# Fitting a nanobody to the strands and helices of RsfS

How does a binder cover a surface that is both greasy and charged? On the ribosomal silencing factor RsfS from Nitrospirales, the site in question mixes aromatic and aliphatic side chains with acids and exposed backbone. Hydrophobic groups gain from shedding water, while polar groups need new partners to replace it.

The target sequence is: MNPRSKALEAAQAAIETKARDIVIFEVGELTTIADYMVICSAQSHRQVQAVMRHVENRLKNLKTLPQSIEGTEAAVWILMDYGDIMVHIFTNDIREYYGLDSVWGDAPSQVFENEPSTMAAGRTMG

The starting nanobody is: QVQLQESGGGSVQAGGSLKLSCAASGRTSGILSTGWFRQAPGQDREFVATILRGGGTEYADSVKGRFTISRDNAKNTGYLQMNSLKPEDTAVYYCAAGLLPYLTKVRYVGYWGQGTQVTVSS

Predicted starting complex, target first:
């Protein structure tokens, strides 16, 4: 699976776990670290971990495993290193505090929103 | 765009202590993590410790309990307190900074210092 497709699948997994502010930065011209950075936010430490697990499971089903996952204990900022892409999962306050979006502001970026969540309109499942 | 200056290296007997400092200057707003790596003769540069700007830390197993990384955000300066030093800790110590939250691998590092020698004699 090419790097862009991996980034899109990770973003889709983040959407499915209700992560917010999902952005893909094309960083390959700025750094040798990765081709893409996928950045998203969650409301709590537990949701950060849930997003991480769903990203891992979705990519695993596509035969893609991380080289490492960092920050899982504190779960305020988890980094998932897939080699050619990196996935950053923050609590909202930690993302705002560090300003990572500004750090990569010179990179081409795209807000990834496939569609607004239909569950946010007050629909309940019981 | 970021310059890192280490200080505090030197020679010490086994069991002794040293405190390394790393002052960052330039466009430091992009530095999200700092850390330390070391390189002994004939070996690859290896991870020692890292700290997020907000306080989270990670240590290599070989230094846990002996080394403490800390940061003074107001001064843009990081520190590595090294206690109970062993001859195996002898190396050039490099300050590292980067745009990733955890500088646990050489390839994650965006900026390096020049290195400071630490020598521990038996």
């Amino acid at each position: 699976m090419n790097p862009r497709s991996k980034a899109l699948e990770a973003a889709q997994a983040a959407i499915e776990t209700k992560a917010r502010d999902i952005v893909i930065f094309e960083v390959g011209e700025l750094t040798t670290i990765a081709d893409y950075m996928v950045i998203c936010s969650a409301q709590s430490h537990r949701q950060v971990q849930a997003v991480m697990r769903h990203v891992e499971n979705r990519l695993k089903n596509l035969k893609t495993l991380p080289q490492s996952i960092e920050g899982t204990e504190a779960a305020v900022w988890i980094l998932m290193d897939y080699g050619d892409i990196m996935v950053h999962i923050f609590t909202n306050d930690i993302r705002e505090y560090y300003g990572l979006d500004s750090v990569w502001g010179d990179a081409p970026s795209q807000v990834f929103e496939n569609e607004p969540s239909t569950m946010a309109a007050g629909r309940t499942m019981g | 765009q970021v310059q890192l200056q280490e200080s505090g290296g030197g020679s010490v007997q086994a069991g002794g202590s040293l405190k390394l400092s790393c002052a960052a200057s330039g466009r430091t707003s992009g530095i999200l993590s700092t850390g330390w790596f070391r390189q002994a003769p004939g070996q690859d540069r290896e991870f020692v410790a890292t700290i997020l700007r907000g306080g989270g830390t990670e240590y290599a197993d070989s230094v846990k309990g002996r080394f403490t990384i800390s940061r003074d955000n107001a001064k843009n300066t990081g520190y590595l307190q090294m206690n109970s030093l062993k001859p195996e800790d002898t190396a050039v110590y490099y300050c590292a900074a980067g745009l990733l939250p955890y500088l646990t691998k050489v390839r994650y590092v965006g900026y390096w210092g020049q290195g400071t020698q630490v020598t521990v004699s038996s």

All structures and binding effects here are computed, and none is measured. Numbering runs sequentially along each chain, without an antibody scheme. Each round makes substitutions in the nanobody and compares the variant with the baseline, the best design so far.

## 1. In which direction do R53K and R107A push predicted binding?

Downward. In CDR3, the binder's R107 forms a salt bridge with target D81 and a hydrogen bond to the backbone of target I33, whereas alanine makes no steady contact. In CDR2, K53 rests against target Y98 without arginine's bond to its backbone. Either loss could account for the drop, and both arginines stay.

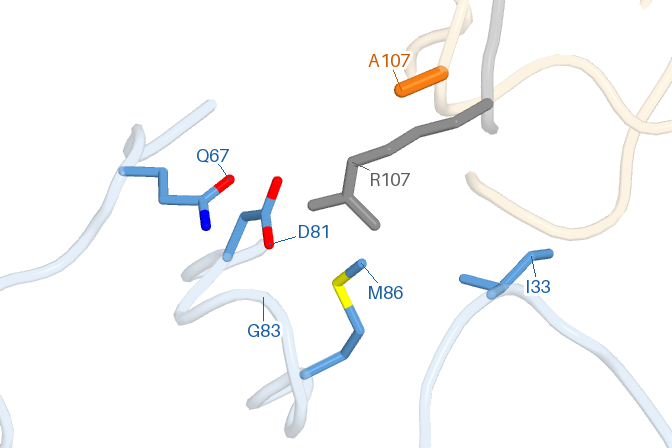
R107A near target I33, D81 and G83, with the old side chain in gray, the new one in orange and target residues in blue. Only one of the repeated predictions is pictured each time, with dashes for its possible hydrogen bonds; some don't hold up in repeat predictions, and the text doesn't count them.

## 2. Can the L100I and Y108F variant out-bind the baseline in the model?

No, it falls short. At CDR3 position 100, isoleucine touches target I33 and M86 just as leucine does. Nearby, phenylalanine packs more broadly than Y108 but lacks the hydroxyl that bonds to target S68 and D81. That loss is the likelier cause, though the pair cannot be separated here. Neither is kept.

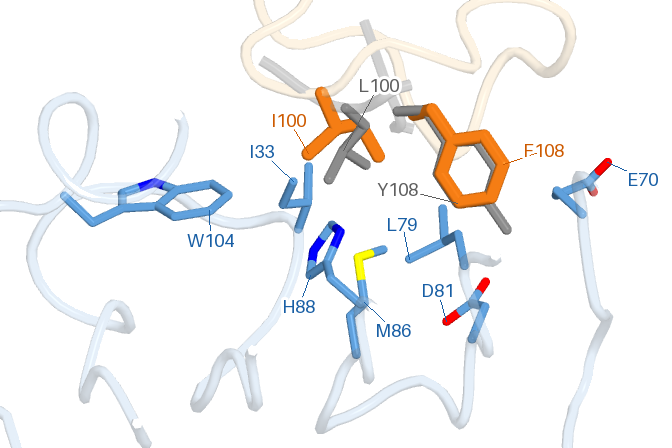
L100I and Y108F among target I33, L79, D81 and M86.

## 3. Is predicted complex formation favoured or disfavoured by Y102L?

Favoured. This CDR3 tyrosine lies against target E70 and G71 and bonds to the backbone of target W77. Leucine gives up those contacts to pack on W77 itself, a good match for a nonpolar side chain.

Some packing and a backbone bond are lost elsewhere, but binder K105 gains a salt bridge to target E70, and binder R107 reaches the backbone of target G83. The smaller residue may let the loop settle more comfortably. Y102L joins the baseline.

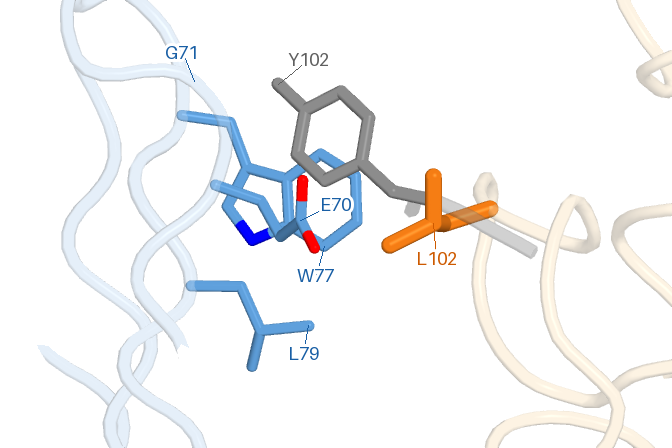
Y102L beside target E70, G71 and W77.

## 4. In the model, do L99M and R107V tighten or loosen the complex?

They loosen it drastically, leaving no reliable pose. In the baseline, CDR3's L99 sits against target V103 and W104, while R107 ties together target I33, D81 and G83. Methionine remains hydrophobic, but valine can supply none of arginine's polar bonds, which makes R107V the stronger suspect. Both are discarded.

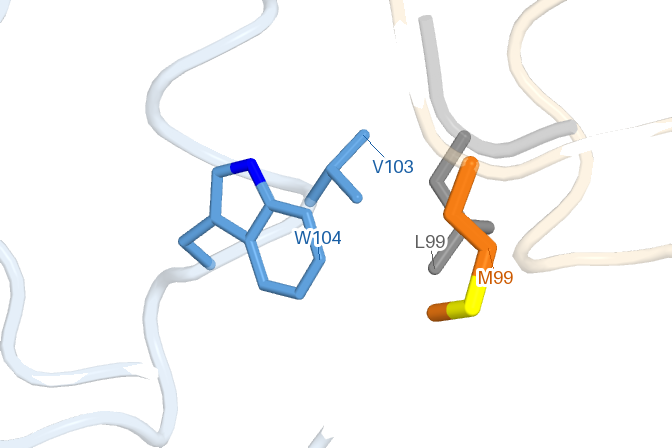
L99M beside target V103 and W104.

## 5. Which way does K105H move predicted affinity?

Sharply downward. The CDR3 lysine pairs with E70 on a target strand, and histidine finds no lasting partner. Shorter and mostly neutral at physiological pH, histidine probably lacks both the reach and the charge to engage that acid. The baseline keeps K105.

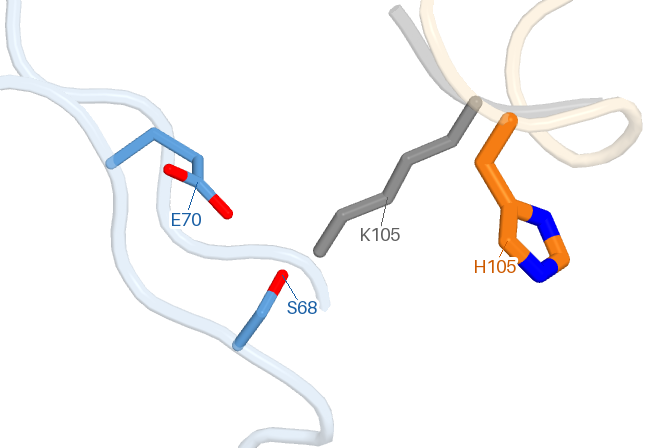
K105H near target S68 and E70.

## 6. Is Y108F on its own predicted to out-bind the baseline?

No, it does worse. The binder's tyrosine packs on target L79 and M86 while bonding to target S68 and D81. Phenylalanine keeps that packing and also lies against target E70 and D81, but offers their carboxylates no hydrogen bond. With the substitution isolated, the hydroxyl appears to be worth more than the extra ring contact, and Y108 stays.

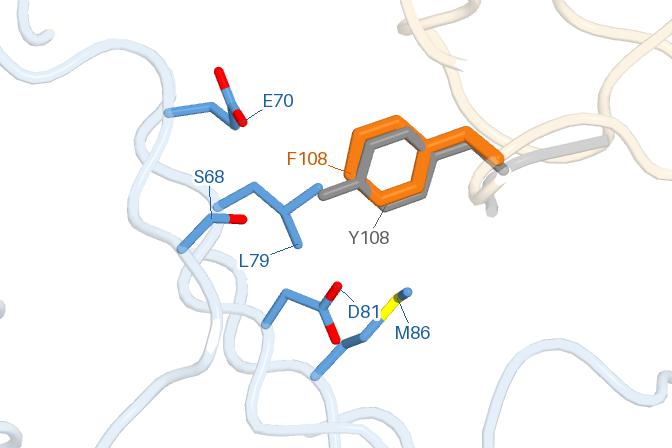
Y108F among target S68, E70, L79, D81 and M86.

## 7. Does L32Y favour or disfavour the modelled complex?

It strongly disfavours it. In CDR1, leucine touches target V103. Tyrosine keeps that contact, adds packing on target Y98 and bonds to the backbone of target Y98 and G99.

These gains do not explain the result. Binder L99 does lose touch with target V103, so the rigid ring may be crowding its neighbours, but that is a guess. The baseline is unchanged.

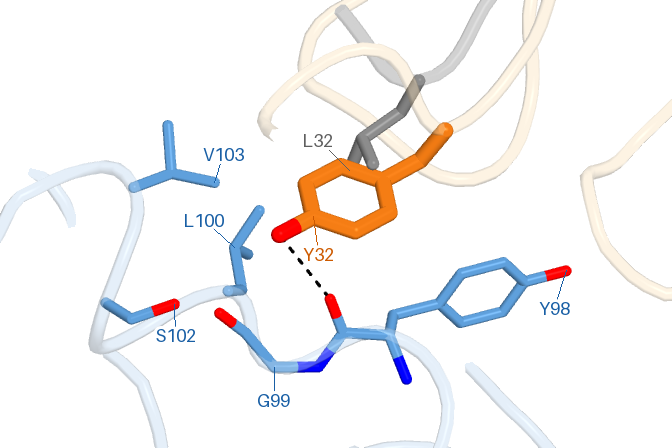
L32Y beside target Y98, G99 and V103.

## 8. Do R107G and Y108L tighten or loosen the computed complex?

They loosen it so much that the model cannot place the binder with confidence. These CDR3 neighbours normally both bond to target D81. Glycine removes the charged side chain and adds backbone flexibility, while leucine has neither ring nor hydroxyl. Leaving the acid without these partners is a plausible cause, though each substitution's share is unknown. Neither carries forward.

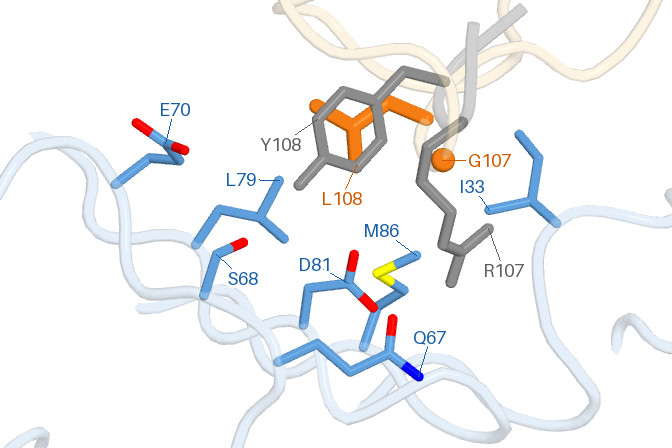
R107G and Y108L near target I33, S68, D81 and M86.

## 9. In which direction does R107M push predicted binding?

Steeply downward, with no trustworthy pose. Methionine offers much of arginine's length and flexibility, but cannot form its salt bridge with target D81 or its bonds to the backbone of target I33 and G83. This single substitution suggests that the charged, hydrogen-bonding tip is what matters. R107 remains.

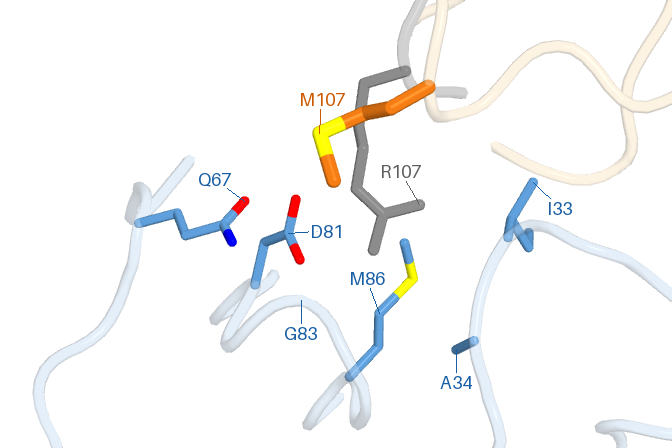
R107M, laid onto the earlier design's pose, near target I33, D81 and G83.

## 10. Can the R107K variant beat the baseline in predicted affinity?

No, it is weaker. Lysine preserves the salt bridge with target D81 but loses the backbone bonds to target I33 and G83. Binder Y108 also lets go of target S68, and binder L99 of target V103.

The drop is milder than with methionine, so charge seems to do part of the job. The rest probably needs arginine's flat guanidinium group, which donates hydrogen bonds in several directions at once. Arginine stays.

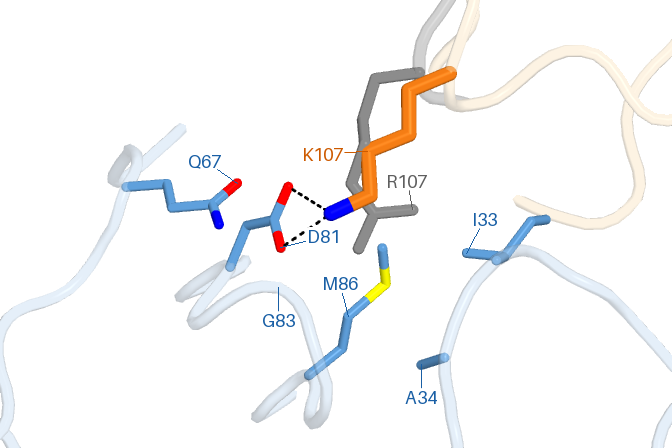
R107K near target I33, D81 and G83.

## 11. Is the predicted complex favoured or disfavoured by L100I and G110D?

Favoured. Binder I100 holds on to target I33 and trades target M86 for H88. Further along CDR3, glycine has no steady contact, while D110 accepts a hydrogen bond from T31 in a target loop. Binder L99 loses its contact with target V103.

The new bond is an appealing explanation, but isoleucine's branched shape may also fit better, and neither substitution is tested alone. Both enter the baseline.

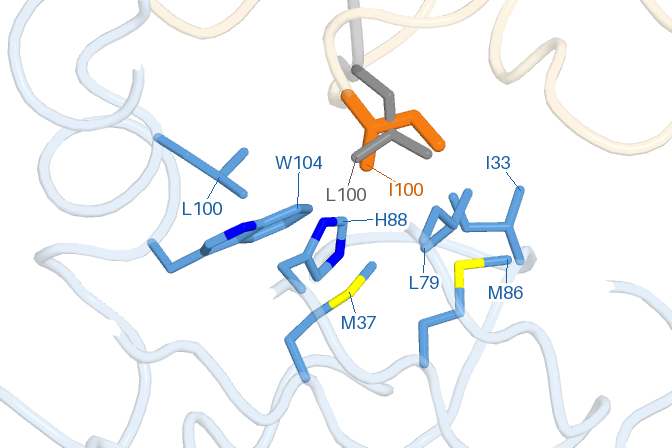
L100I among target I33, M37, M86 and H88.

## 12. In the model, does P101N tighten or loosen the complex?

It loosens it greatly. The CDR3 proline packs against the target's W77 and Y98 rings, whereas asparagine touches only target L79. Binder L32 also slips off target V103, and binder L102 off target E70. Proline likely contributes both a nonpolar face and a stiff backbone that positions the loop, so a flexible polar residue is a poor substitute. P101 is retained.

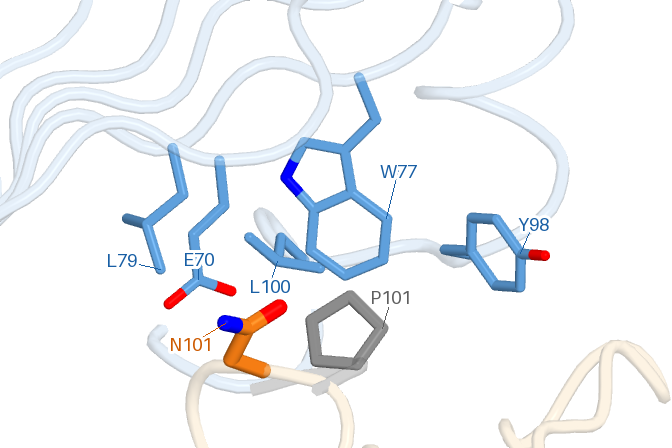
P101N near target W77, L79 and Y98.

## 13. Which way does G30R shift computed binding?

Upward. This CDR1 glycine only grazes target V103. Arginine packs against target L30 and V103, bonds to the V103 backbone and forms a salt bridge with target D106. Its hydrocarbon stem and charged tip seem well suited to a spot where nonpolar residues sit beside an acid. G30R is carried forward.

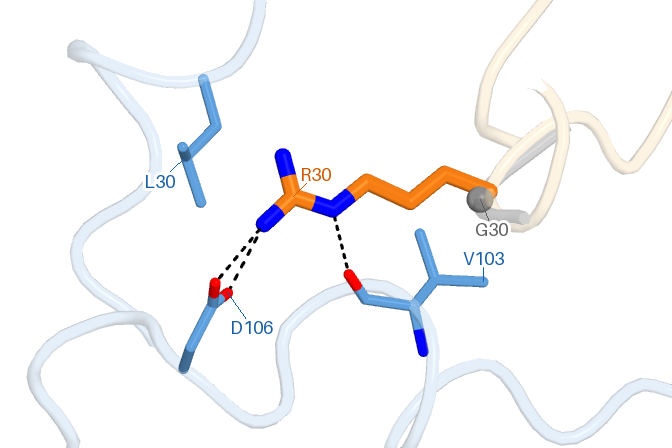
G30R with target L30, V103 and D106.

## 14. Can the L32M and L52E variant out-bind the baseline in the model?

Yes, it can. In CDR1, methionine keeps leucine's contact with target V103 and exchanges target L100 for Y98. Its flexible chain may fit where the tyrosine of round 7 does not. In CDR2, glutamate packs on target Y98 as leucine does and adds a hydrogen bond to it.

The pair appears to serve both the ring and the polar character of that tyrosine, although the credit cannot be divided. Both join the baseline.

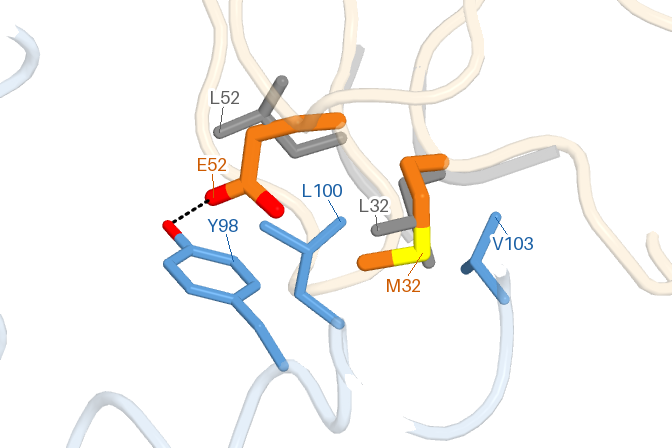
L32M and L52E near target Y98, L100 and V103.

## 15. Do R30M and K105F favour or disfavour predicted complex formation?

They disfavour it. Binder M30 still packs on target V103 but gives up the bond to its backbone and the salt bridge with target D106. Binder F105 lies against target E70 without balancing its charge. Binder Y108 also switches its hydrogen bonding from target S68 and E70 to D81.

Packing seems unable to replace the lost charge pairs, though either substitution could dominate. R30 and K105 stay.

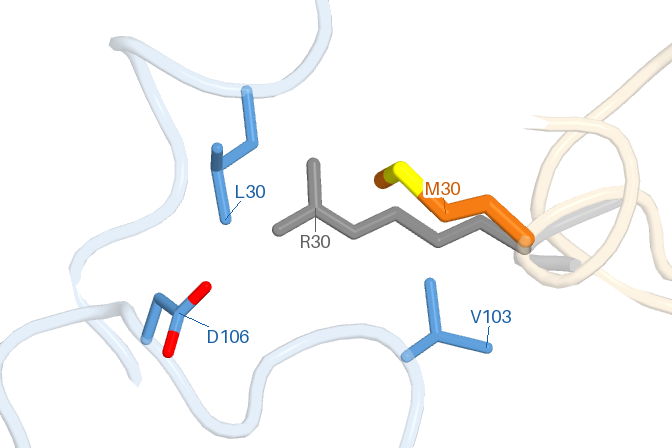
R30M with target L30, V103 and D106.

## 16. Does Y108D tighten or loosen the modelled complex?

It loosens it severely, and no convincing pose remains. In this baseline, the binder's tyrosine bonds to target S68 and E70 and covers target L79 and M86. Aspartate removes the ring and would bring a negative charge close to target E70 and D81. Lost packing and repulsion probably combine, and the substitution is dropped.

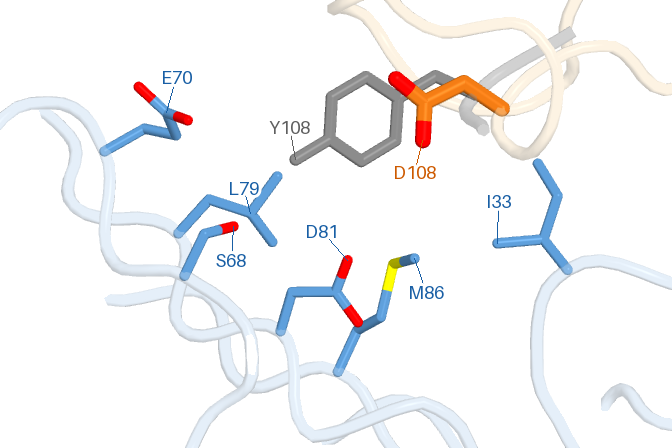
Y108D among target S68, E70, L79, D81 and M86.

## What RsfS asks of a binder

The best design is the baseline reached in round 14, carrying G30R, L32M, L52E, L100I, Y102L and G110D. It is predicted to bind far better than the starting nanobody, with a confidently modelled interface.

Its sequence is: QVQLQESGGGSVQAGGSLKLSCAASGRTSRIMSTGWFRQAPGQDREFVATIERGGGTEYADSVKGRFTISRDNAKNTGYLQMNSLKPEDTAVYYCAAGLIPLLTKVRYVDYWGQGTQVTVSS

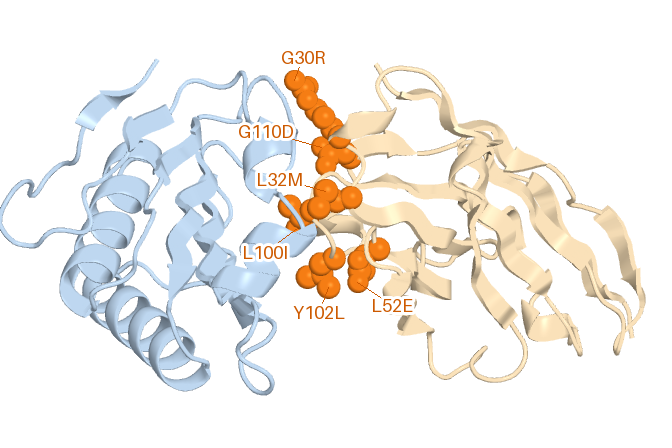
The whole final complex, with the target in pale blue, the binder in pale orange and side chains that differ from the start as orange spheres.

The predictions favour a nonpolar CDR3 stretch flanked by partners for the target's acids. Binder L99 and I100 cover target W104, I33 and M37, while rigid P101 and compact L102 meet target W77. Binder R107 pairs with target D81, K105 with E70 and R30 with D106, and both arginines also bond to backbone. Position 108 prefers tyrosine, with its ring on target L79 and M86 and its hydroxyl on S68 and E70.

Binder M32 and E52 at target Y98, and D110 at target T31, also belong to the favoured design, though each is supported only as part of a pair.

The predictions argue against removing the positive charges, shortening R107 to lysine, replacing P101 with asparagine, placing tyrosine at binder position 32, or giving position 108 an acid or a ring without its hydroxyl. Extra contact alone is a poor guide here: the favoured designs cover the target's greasy patches while giving the acids beside them a partner.